Designing an antibody Fv against a YlxR domain protein

The target is a YlxR domain-containing protein from Microbacteriaceae: MVPVRTCVACRERAARTELLRVVVHEDRLVVDDRAVLPGRGAWVHPTVHCLDRAVTRGFLLRALRVSGKPDISPLENRLKKLMDN

The starting Fv, with its heavy (HC) and light (LC) chains each numbered sequentially: VH: EVQLLESGGGLVQPGGSLRLSCAASGFTLSKYEMSWVRQAPGKGLEWVSSIDGGSGDTYYADSVKGRFTISRDNSKNTLYLQMNSLRAEDTAVYYCARWRMLLLSSGGDFQVWGQGTTVTVSS VL: QAVLTQPASLSASPGASASLTCTLRSGINVAYNFIYWYQQKPGSPPQYLLRYYSDSLKQQGSGVPSRFSGSKDASANAGILLISGLQSEDEADYYCMIDLGIDDVFGGGTKLTVL

Computed backbone of the complex, before any changes:
């Protein structure tokens, strides 16, 4: 049985192996590819559509209860890779 | 210059159909989330429908779901709203709007609006 | 319960400031949502003014004067549009909006009169 999570961008449920886990660490949004980092996690499809929505509309900030402006470089890098393909 | 130009509005009887068009210039329509927003006479703004950039996933307000269809033709850089089974409460000015850019496409306005096209549904 | 509530009208004097409120429904926390603001003058389409999440995370619309700014009142669960140095051309309808994921929701609008 594979745990199911909800994508914060599209609100569809998916097996967590199909989603990226994002956590907050020292004011950075860290992509937890192995799902082993501690703390509150937010889940998002590794697609241009969902990553862009999750970041630009503040859905990740809402899910992670962040009130500041964290470093989003890891997510920008992942989004750039997806847009180049 | 970024522009949106709506057309296709008019007078129609209840139960009728209309197809609205929104011609985009100055940007690639498929890179943006595009929306239709309407405003009944003397009333506020009401979101109607959206289509996502890239993916083309579509979304509808409950009040129009099943009756309206948003679509786009990327080769013509044009957004459409097919409106069927029209009702008196659909009477409004219909605006085409570019909701926002993708994060990595910085440098533009988050939202651009057309001038609107008027739909009147009357017996 | 409306998702967003705005007062129907507000009056203020030229040169003064106006504070327009947008109150979110219980269950939606203003602290964790962008609040979008739009201006609409008679006979014209709406124009995007700005969005506000926090002082460190906000965006001004292109060409929108700095005298327009956003803020939040957490105790009232409300977004706020502040217009300082009011000018006669600021007389307009003002709408707030939030993005609930699948759909966008507008407030009912506030008619600002500059007397």

All structures and mutation effects here are inferred from computer predictions, not measured.

The starting Fv is our reference, and we begin with HC R100M, L103P and Q111D. HC Arg100 lies against target Arg57 despite their like charges, and HC Gln111 has no steady contact. HC Leu103 touches target Val55, Thr56 and Leu79, and its backbone hydrogen-bonds to target Asp52. Do these mutations leave binding better or worse?

Prediction: Far worse. No reliable bound arrangement emerges, so we have no new contacts to read. Proline may distort CDR-H3, though any of the three changes could be responsible.

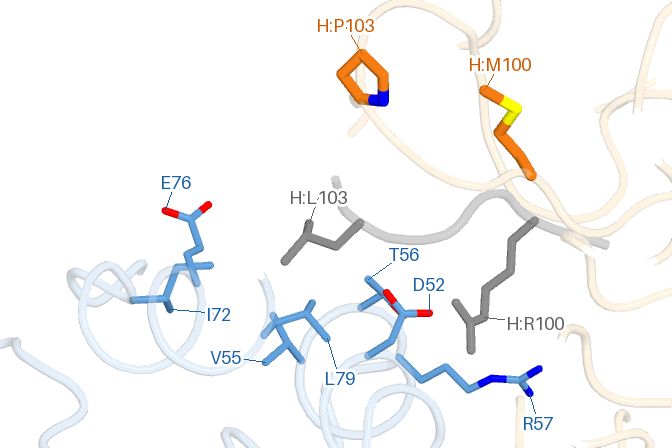
HC L103P and R100M are laid onto the reference pose near target Asp52, Thr56, Arg57 and Leu79, with old side chains gray, new ones orange and target residues blue. Throughout, dashed lines are the polar contacts of just the one model drawn; the text goes by what most predictions agree on, which may be fewer bonds.

Now take HC L104G with LC D99S. HC Leu104 rests against target Leu79 and Met83, while LC Asp99 forms a salt bridge with target Arg57 and touches target Phe59. Would this pair leave binding unaffected?

Prediction: No, binding is expected to drop. The pose becomes uncertain. Losing a hydrophobic side chain and losing a complementary charge are both plausible costs, and we keep the reference.

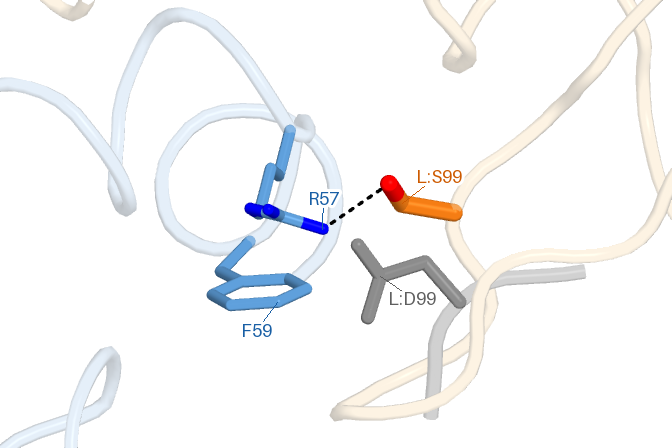
LC D99S is shown beside target Arg57 and Phe59.

LC Tyr32, in CDR-L1, leans on target Arg62 and Arg65. Would LC Y32F hurt how the antibody sticks?

Prediction: No, likely no real effect. Phenylalanine keeps both contacts and adds target Val66, while LC Tyr53 loses touch with target Ser67. The hydroxyl seems dispensable, but with no clear gain, tyrosine stays.

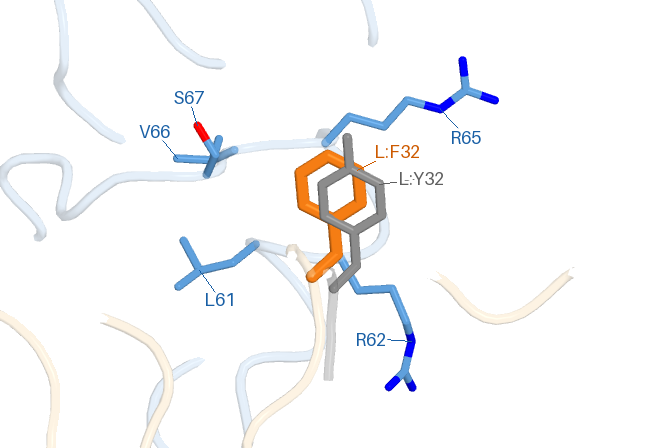
LC Y32F is shown with target Arg62, Arg65 and Val66.

Consider LC Y53L with G101D. LC Tyr53, in CDR-L2, contacts target Leu61 and Ser67 and hydrogen-bonds to the backbone of target Val66. The backbone of LC Gly101, in CDR-L3, bonds to target Arg53. Is this an upgrade?

Prediction: No, a large downgrade, with no dependable pose. Leucine offers neither a ring nor a hydroxyl, and aspartate may strain a loop suited to glycine. We cannot separate those possibilities.

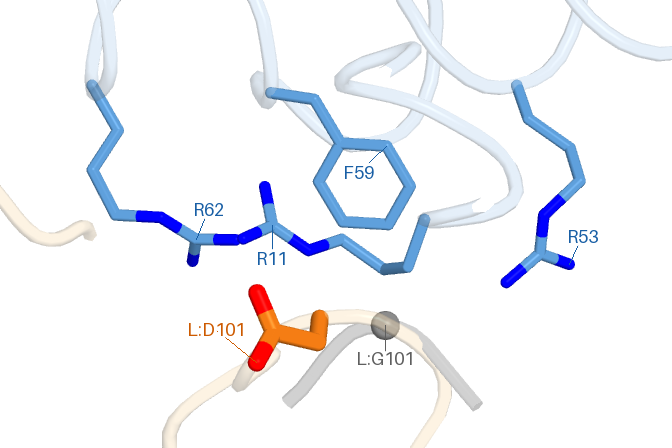
LC G101D appears among target Arg11, Arg53, Phe59 and Arg62.

HC Glu33, in CDR-H1, forms salt bridges with target Arg53 and Arg57, and LC Asp99 also pairs with the latter. Should HC E33H with LC D99E strengthen or weaken binding?

Prediction: It is expected to weaken it greatly, and the complex cannot be placed with confidence. Histidine removes a negative charge beside two arginines, a likely cost. Glutamate preserves the LC charge, though its extra length may fit poorly.

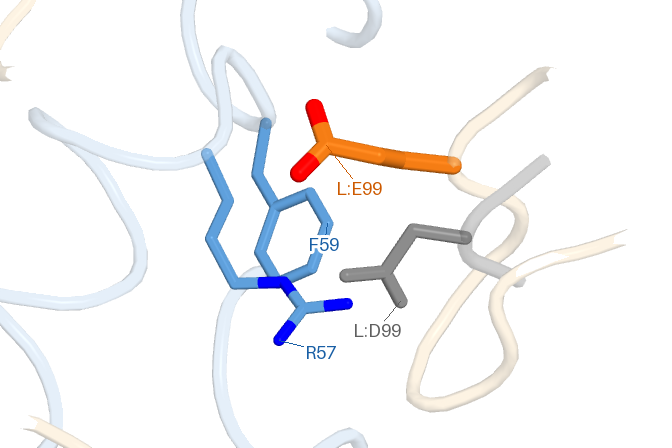
LC D99E is drawn next to target Arg57 and Phe59.

LC Leu57, in CDR-L2, touches target Lys69, and LC Asp104, in CDR-L3, forms a salt bridge with target Arg57. Can you tell me whether LC L57N with D104E binds better or worse than the reference?

Prediction: Far better, and this design becomes the reference. Both new residues keep the old partners. HC Trp99 now meets target Arg57, HC Arg100 no longer does, and HC Leu103 loses its backbone bond to target Asp52. Relief of the repulsion between arginines may help, and polar asparagine may suit a lysine neighbor, but neither mutation can claim the credit alone.

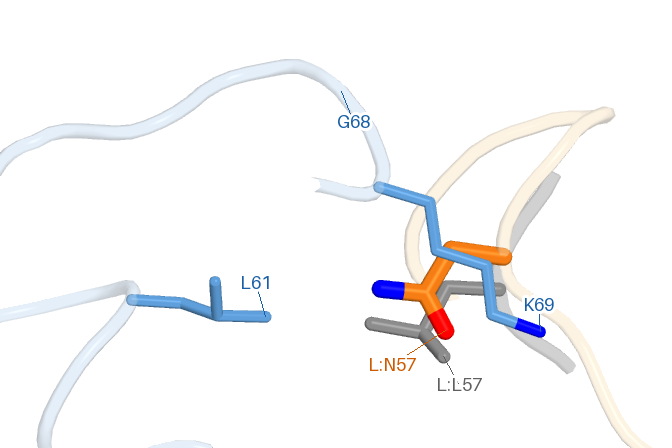
LC L57N is shown near target Leu61, Gly68 and Lys69.

Next come HC G53T and LC D99I. HC Gly53 only grazes target His49. LC Asp99 pairs with target Arg57, touches target Phe59 and bonds through its backbone to target Arg62. Is it true that binding would be unaffected?

Prediction: No, it is expected to fall sharply. There is no trustworthy pose to inspect. Isoleucine cannot make the salt bridge, which is a likely cause, although threonine might also disturb CDR-H2.

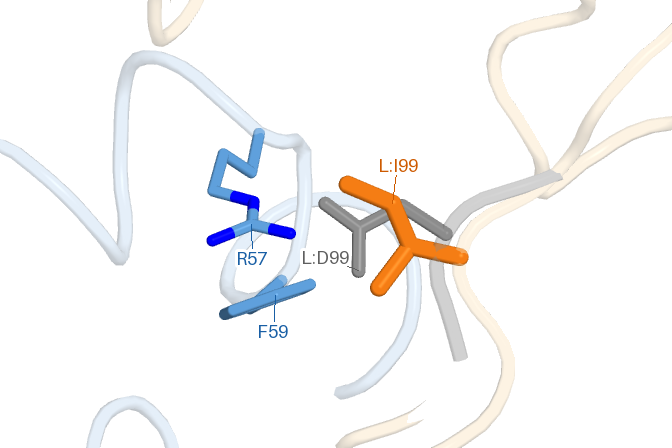
LC D99I is laid onto the reference pose beside target Arg57 and Phe59.

HC Ser55 touches target His49, HC Trp99 lies against target Arg57, and LC Gly101 has its backbone bond to target Arg53. Would HC S55F and W99S with LC G101Q hurt binding?

Prediction: Yes, they are predicted to hurt badly. HC Phe55 reaches target Val48. LC Gln101 keeps the backbone bond, hydrogen-bonds to target Val8 and Arg11, and touches target Phe59. But HC Ser99 has no steady partner, and LC Arg51 loses its bond to the backbone of target Thr56. Those losses may outweigh the additions, so new contacts alone are a poor guide.

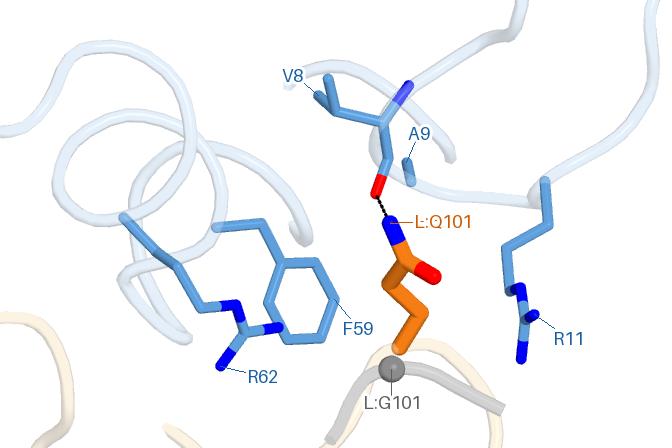
LC G101Q is shown with target Val8, Arg11 and Phe59.

LC Tyr53 sits against target Leu61, Val66 and Ser67, bonding to the valine's backbone, while LC Ser56 just brushes target Gly68 and Lys69. Is LC Y53Q with S56Y an upgrade?

Prediction: No, a downgrade. LC Gln53 retains the hydrogen bond but loses the packing, and LC Tyr56 hardly reaches target Lys69. This suggests that the bond alone cannot stand in for the ring.

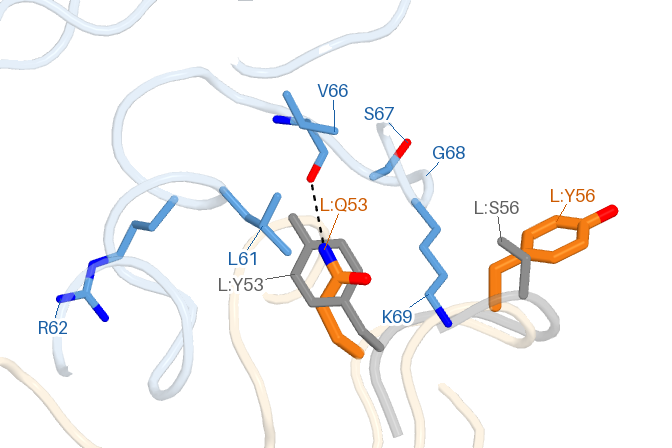
LC Y53Q and S56Y appear alongside target Leu61, Val66, Ser67 and Lys69.

LC S56E alone puts an acid where serine skims target Gly68 and Lys69. Should it strengthen or weaken binding?

Prediction: Neither; computed binding stays about the same, and the reference stands. Glutamate makes only glancing contact with target Lys69 and no salt bridge. Some CDR-H3 contacts shift, but this peripheral position appears tolerant.

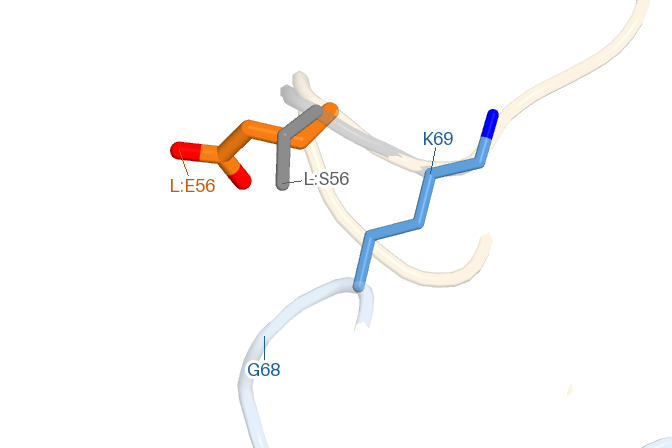
LC S56E is drawn near target Gly68 and Lys69.

LC Phe34, in CDR-L1, covers target Arg57, Gly58 and Leu61, and LC Tyr53 covers target Leu61, Val66 and Ser67. Does LC F34I with Y53M leave binding better or worse?

Prediction: Far worse. Isoleucine scarcely reaches target Arg57 and Gly58. Methionine still touches target Leu61 and Ser67 but lacks the bond to target Val66. New hydrogen bonds elsewhere do not compensate. This surface seems to favor aromatic shape over hydrophobicity alone.

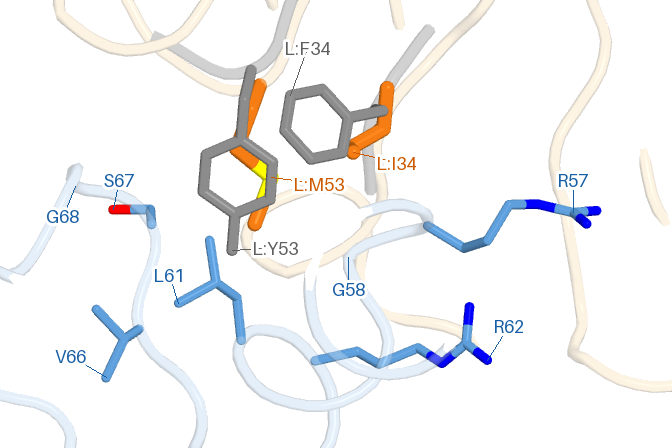
LC Y53M and F34I are shown with target Arg57, Gly58, Leu61 and Val66.

Now try HC Y59D with LC Y53R. HC Tyr59, in CDR-H2, rests on target Arg53, and LC Tyr53 has the same partners as before. Would binding be unaffected?

Prediction: No, it is expected to drop steeply. HC Asp59 finds no steady contact. LC Arg53 touches target Leu61 and bonds to the backbones of target Val66 and Gly68, but packs less broadly than tyrosine. Losing either ring could matter, as could adding positive charge near a basic surface.

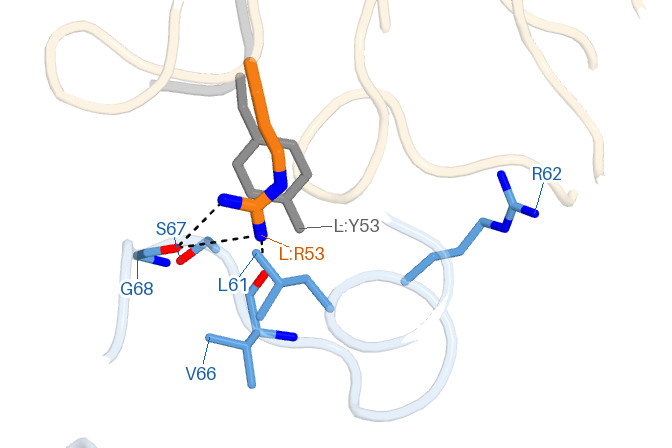
LC Y53R appears beside target Leu61, Val66 and Gly68.

HC Leu102 contacts target Asp52, Val55 and Thr56, with a backbone bond to the aspartate. HC Leu103 touches target Met83, and LC Phe34 covers target Arg57, Gly58 and Leu61. Would HC L102Q and L103H with LC F34Y hurt?

Prediction: Yes, considerably. LC Tyr34 keeps the ring's contacts, but both polar HC replacements make only faint contact, and LC Arg51 loses its bond to target Thr56. Lost hydrophobic packing is the likeliest explanation, though the added hydroxyl could contribute.

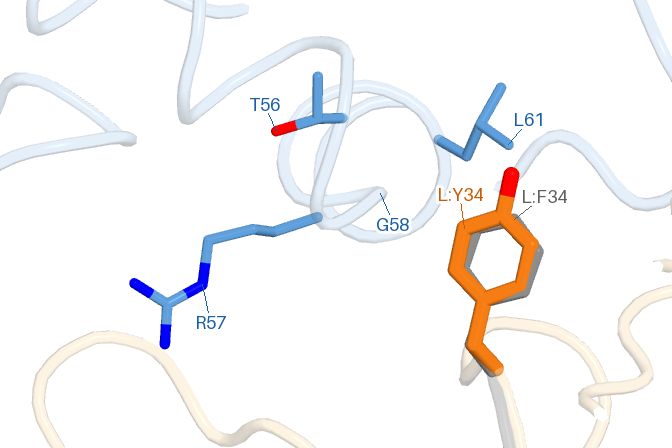
LC F34Y is shown against target Thr56, Arg57, Gly58 and Leu61.

HC Gly54, in CDR-H2, has no lasting contact with the target. Is HC G54Y an upgrade?

Prediction: Yes, a large upgrade, and it becomes the reference. Tyrosine settles against target Val48. HC Leu103 gains target Lys80, HC Leu104 gains target Met83, and LC Ile102 gains target Cys10, although HC Asp52 and LC Glu104 lose their salt bridges. This mutation acts alone and earns the credit, probably by covering a hydrophobic spot that glycine cannot reach.

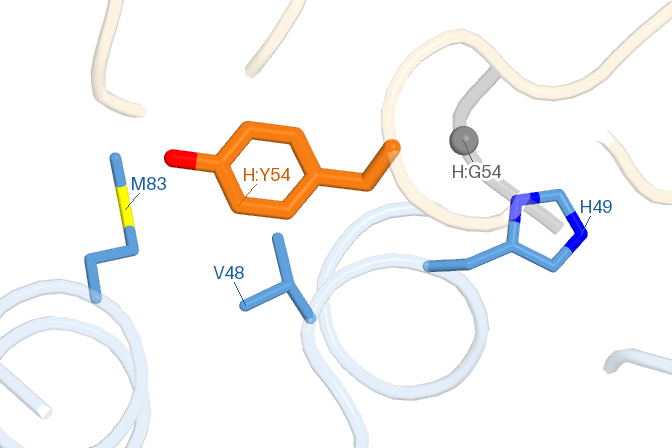
HC G54Y is drawn with target Val48, His49 and Met83.

LC Ala31 has no steady partner, while LC Ile102, in CDR-L3, touches target Cys10 and Arg11. Should LC A31E with I102T strengthen or weaken binding?

Prediction: It is expected to weaken it. LC Glu31 finds no partner either, and LC Thr102 keeps target Arg11 but loses target Cys10. The smaller, more polar threonine may cover this patch less well, though gains and losses elsewhere leave the cause unclear.

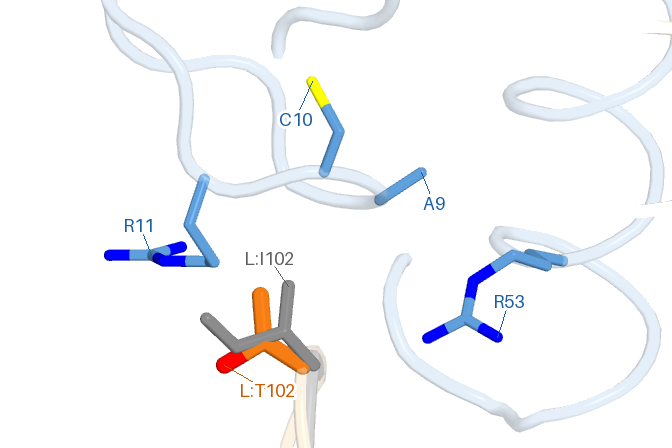
LC I102T is shown near target Cys10, Arg11 and Arg53.

HC Asp52 touches and hydrogen-bonds to target His49. HC Tyr59 now only brushes target Cys10 and His49, as LC Ser56 does target Gly68 and Lys69. Do HC D52H and Y59T with LC S56Q leave binding better or worse?

Prediction: Better, and we carry all three forward. HC His52 stays against target His49 and hydrogen-bonds to target Asp52, while HC Thr59 and LC Gln56 remain marginal. HC Tyr54 gains contact with target Met83 and a bond to its backbone. Trading an acid for histidine near a target acid may help, even though HC Glu33 now sits close to that same negative charge. The individual contributions remain unresolved.

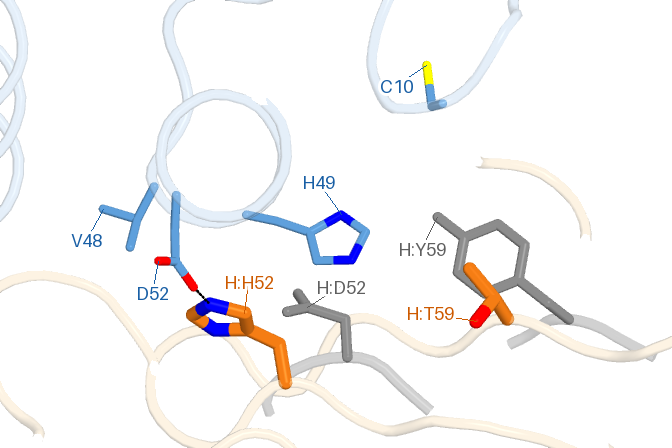
HC D52H and Y59T appear with target Cys10, Val48, His49 and Asp52.

That design is the best overall, with a confidently modelled interface and predicted binding far better than at the start. It carries HC D52H, G54Y and Y59T with LC S56Q, L57N and D104E: VH: EVQLLESGGGLVQPGGSLRLSCAASGFTLSKYEMSWVRQAPGKGLEWVSSIHGYSGDTTYADSVKGRFTISRDNSKNTLYLQMNSLRAEDTAVYYCARWRMLLLSSGGDFQVWGQGTTVTVSS VL: QAVLTQPASLSASPGASASLTCTLRSGINVAYNFIYWYQQKPGSPPQYLLRYYSDQNKQQGSGVPSRFSGSKDASANAGILLISGLQSEDEADYYCMIDLGIDEVFGGGTKLTVL

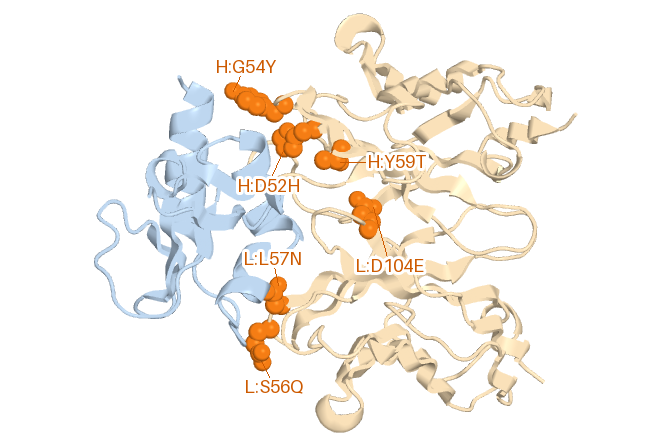
The whole final complex shows the target in pale blue and the Fv in pale orange, with side chains that differ from the start as orange spheres.

So what does this target want from a binder? The predictions favor acids around target Arg57, supplied by HC Glu33, LC Asp99 and LC Glu104, with the first also reaching target Arg53. They favor aromatic rings at LC 32, 34 and 53 along the target stretch from Arg57 to Val66. Phenylalanine or tyrosine serves at LC 32, while tyrosine at LC 53 offers both packing and a hydrogen bond. They also favor leucines at HC 102 to 104 against the helical face bearing target Val55, Leu79 and Met83, and tyrosine at HC 54 over target Val48, the clearest single gain. HC His52 and LC Asn57 are favored too, though, like LC Glu104, only as parts of combinations.

The predictions argue against replacing LC Asp99, even with glutamate, or LC Tyr53, against enlarging LC Gly101, and against putting polar residues, proline or glycine in place of the CDR-H3 leucines. Each of those warnings rests on designs with several mutations. The favored course is to preserve the acids, rings and leucines and to extend the interface from positions that do not yet touch the target.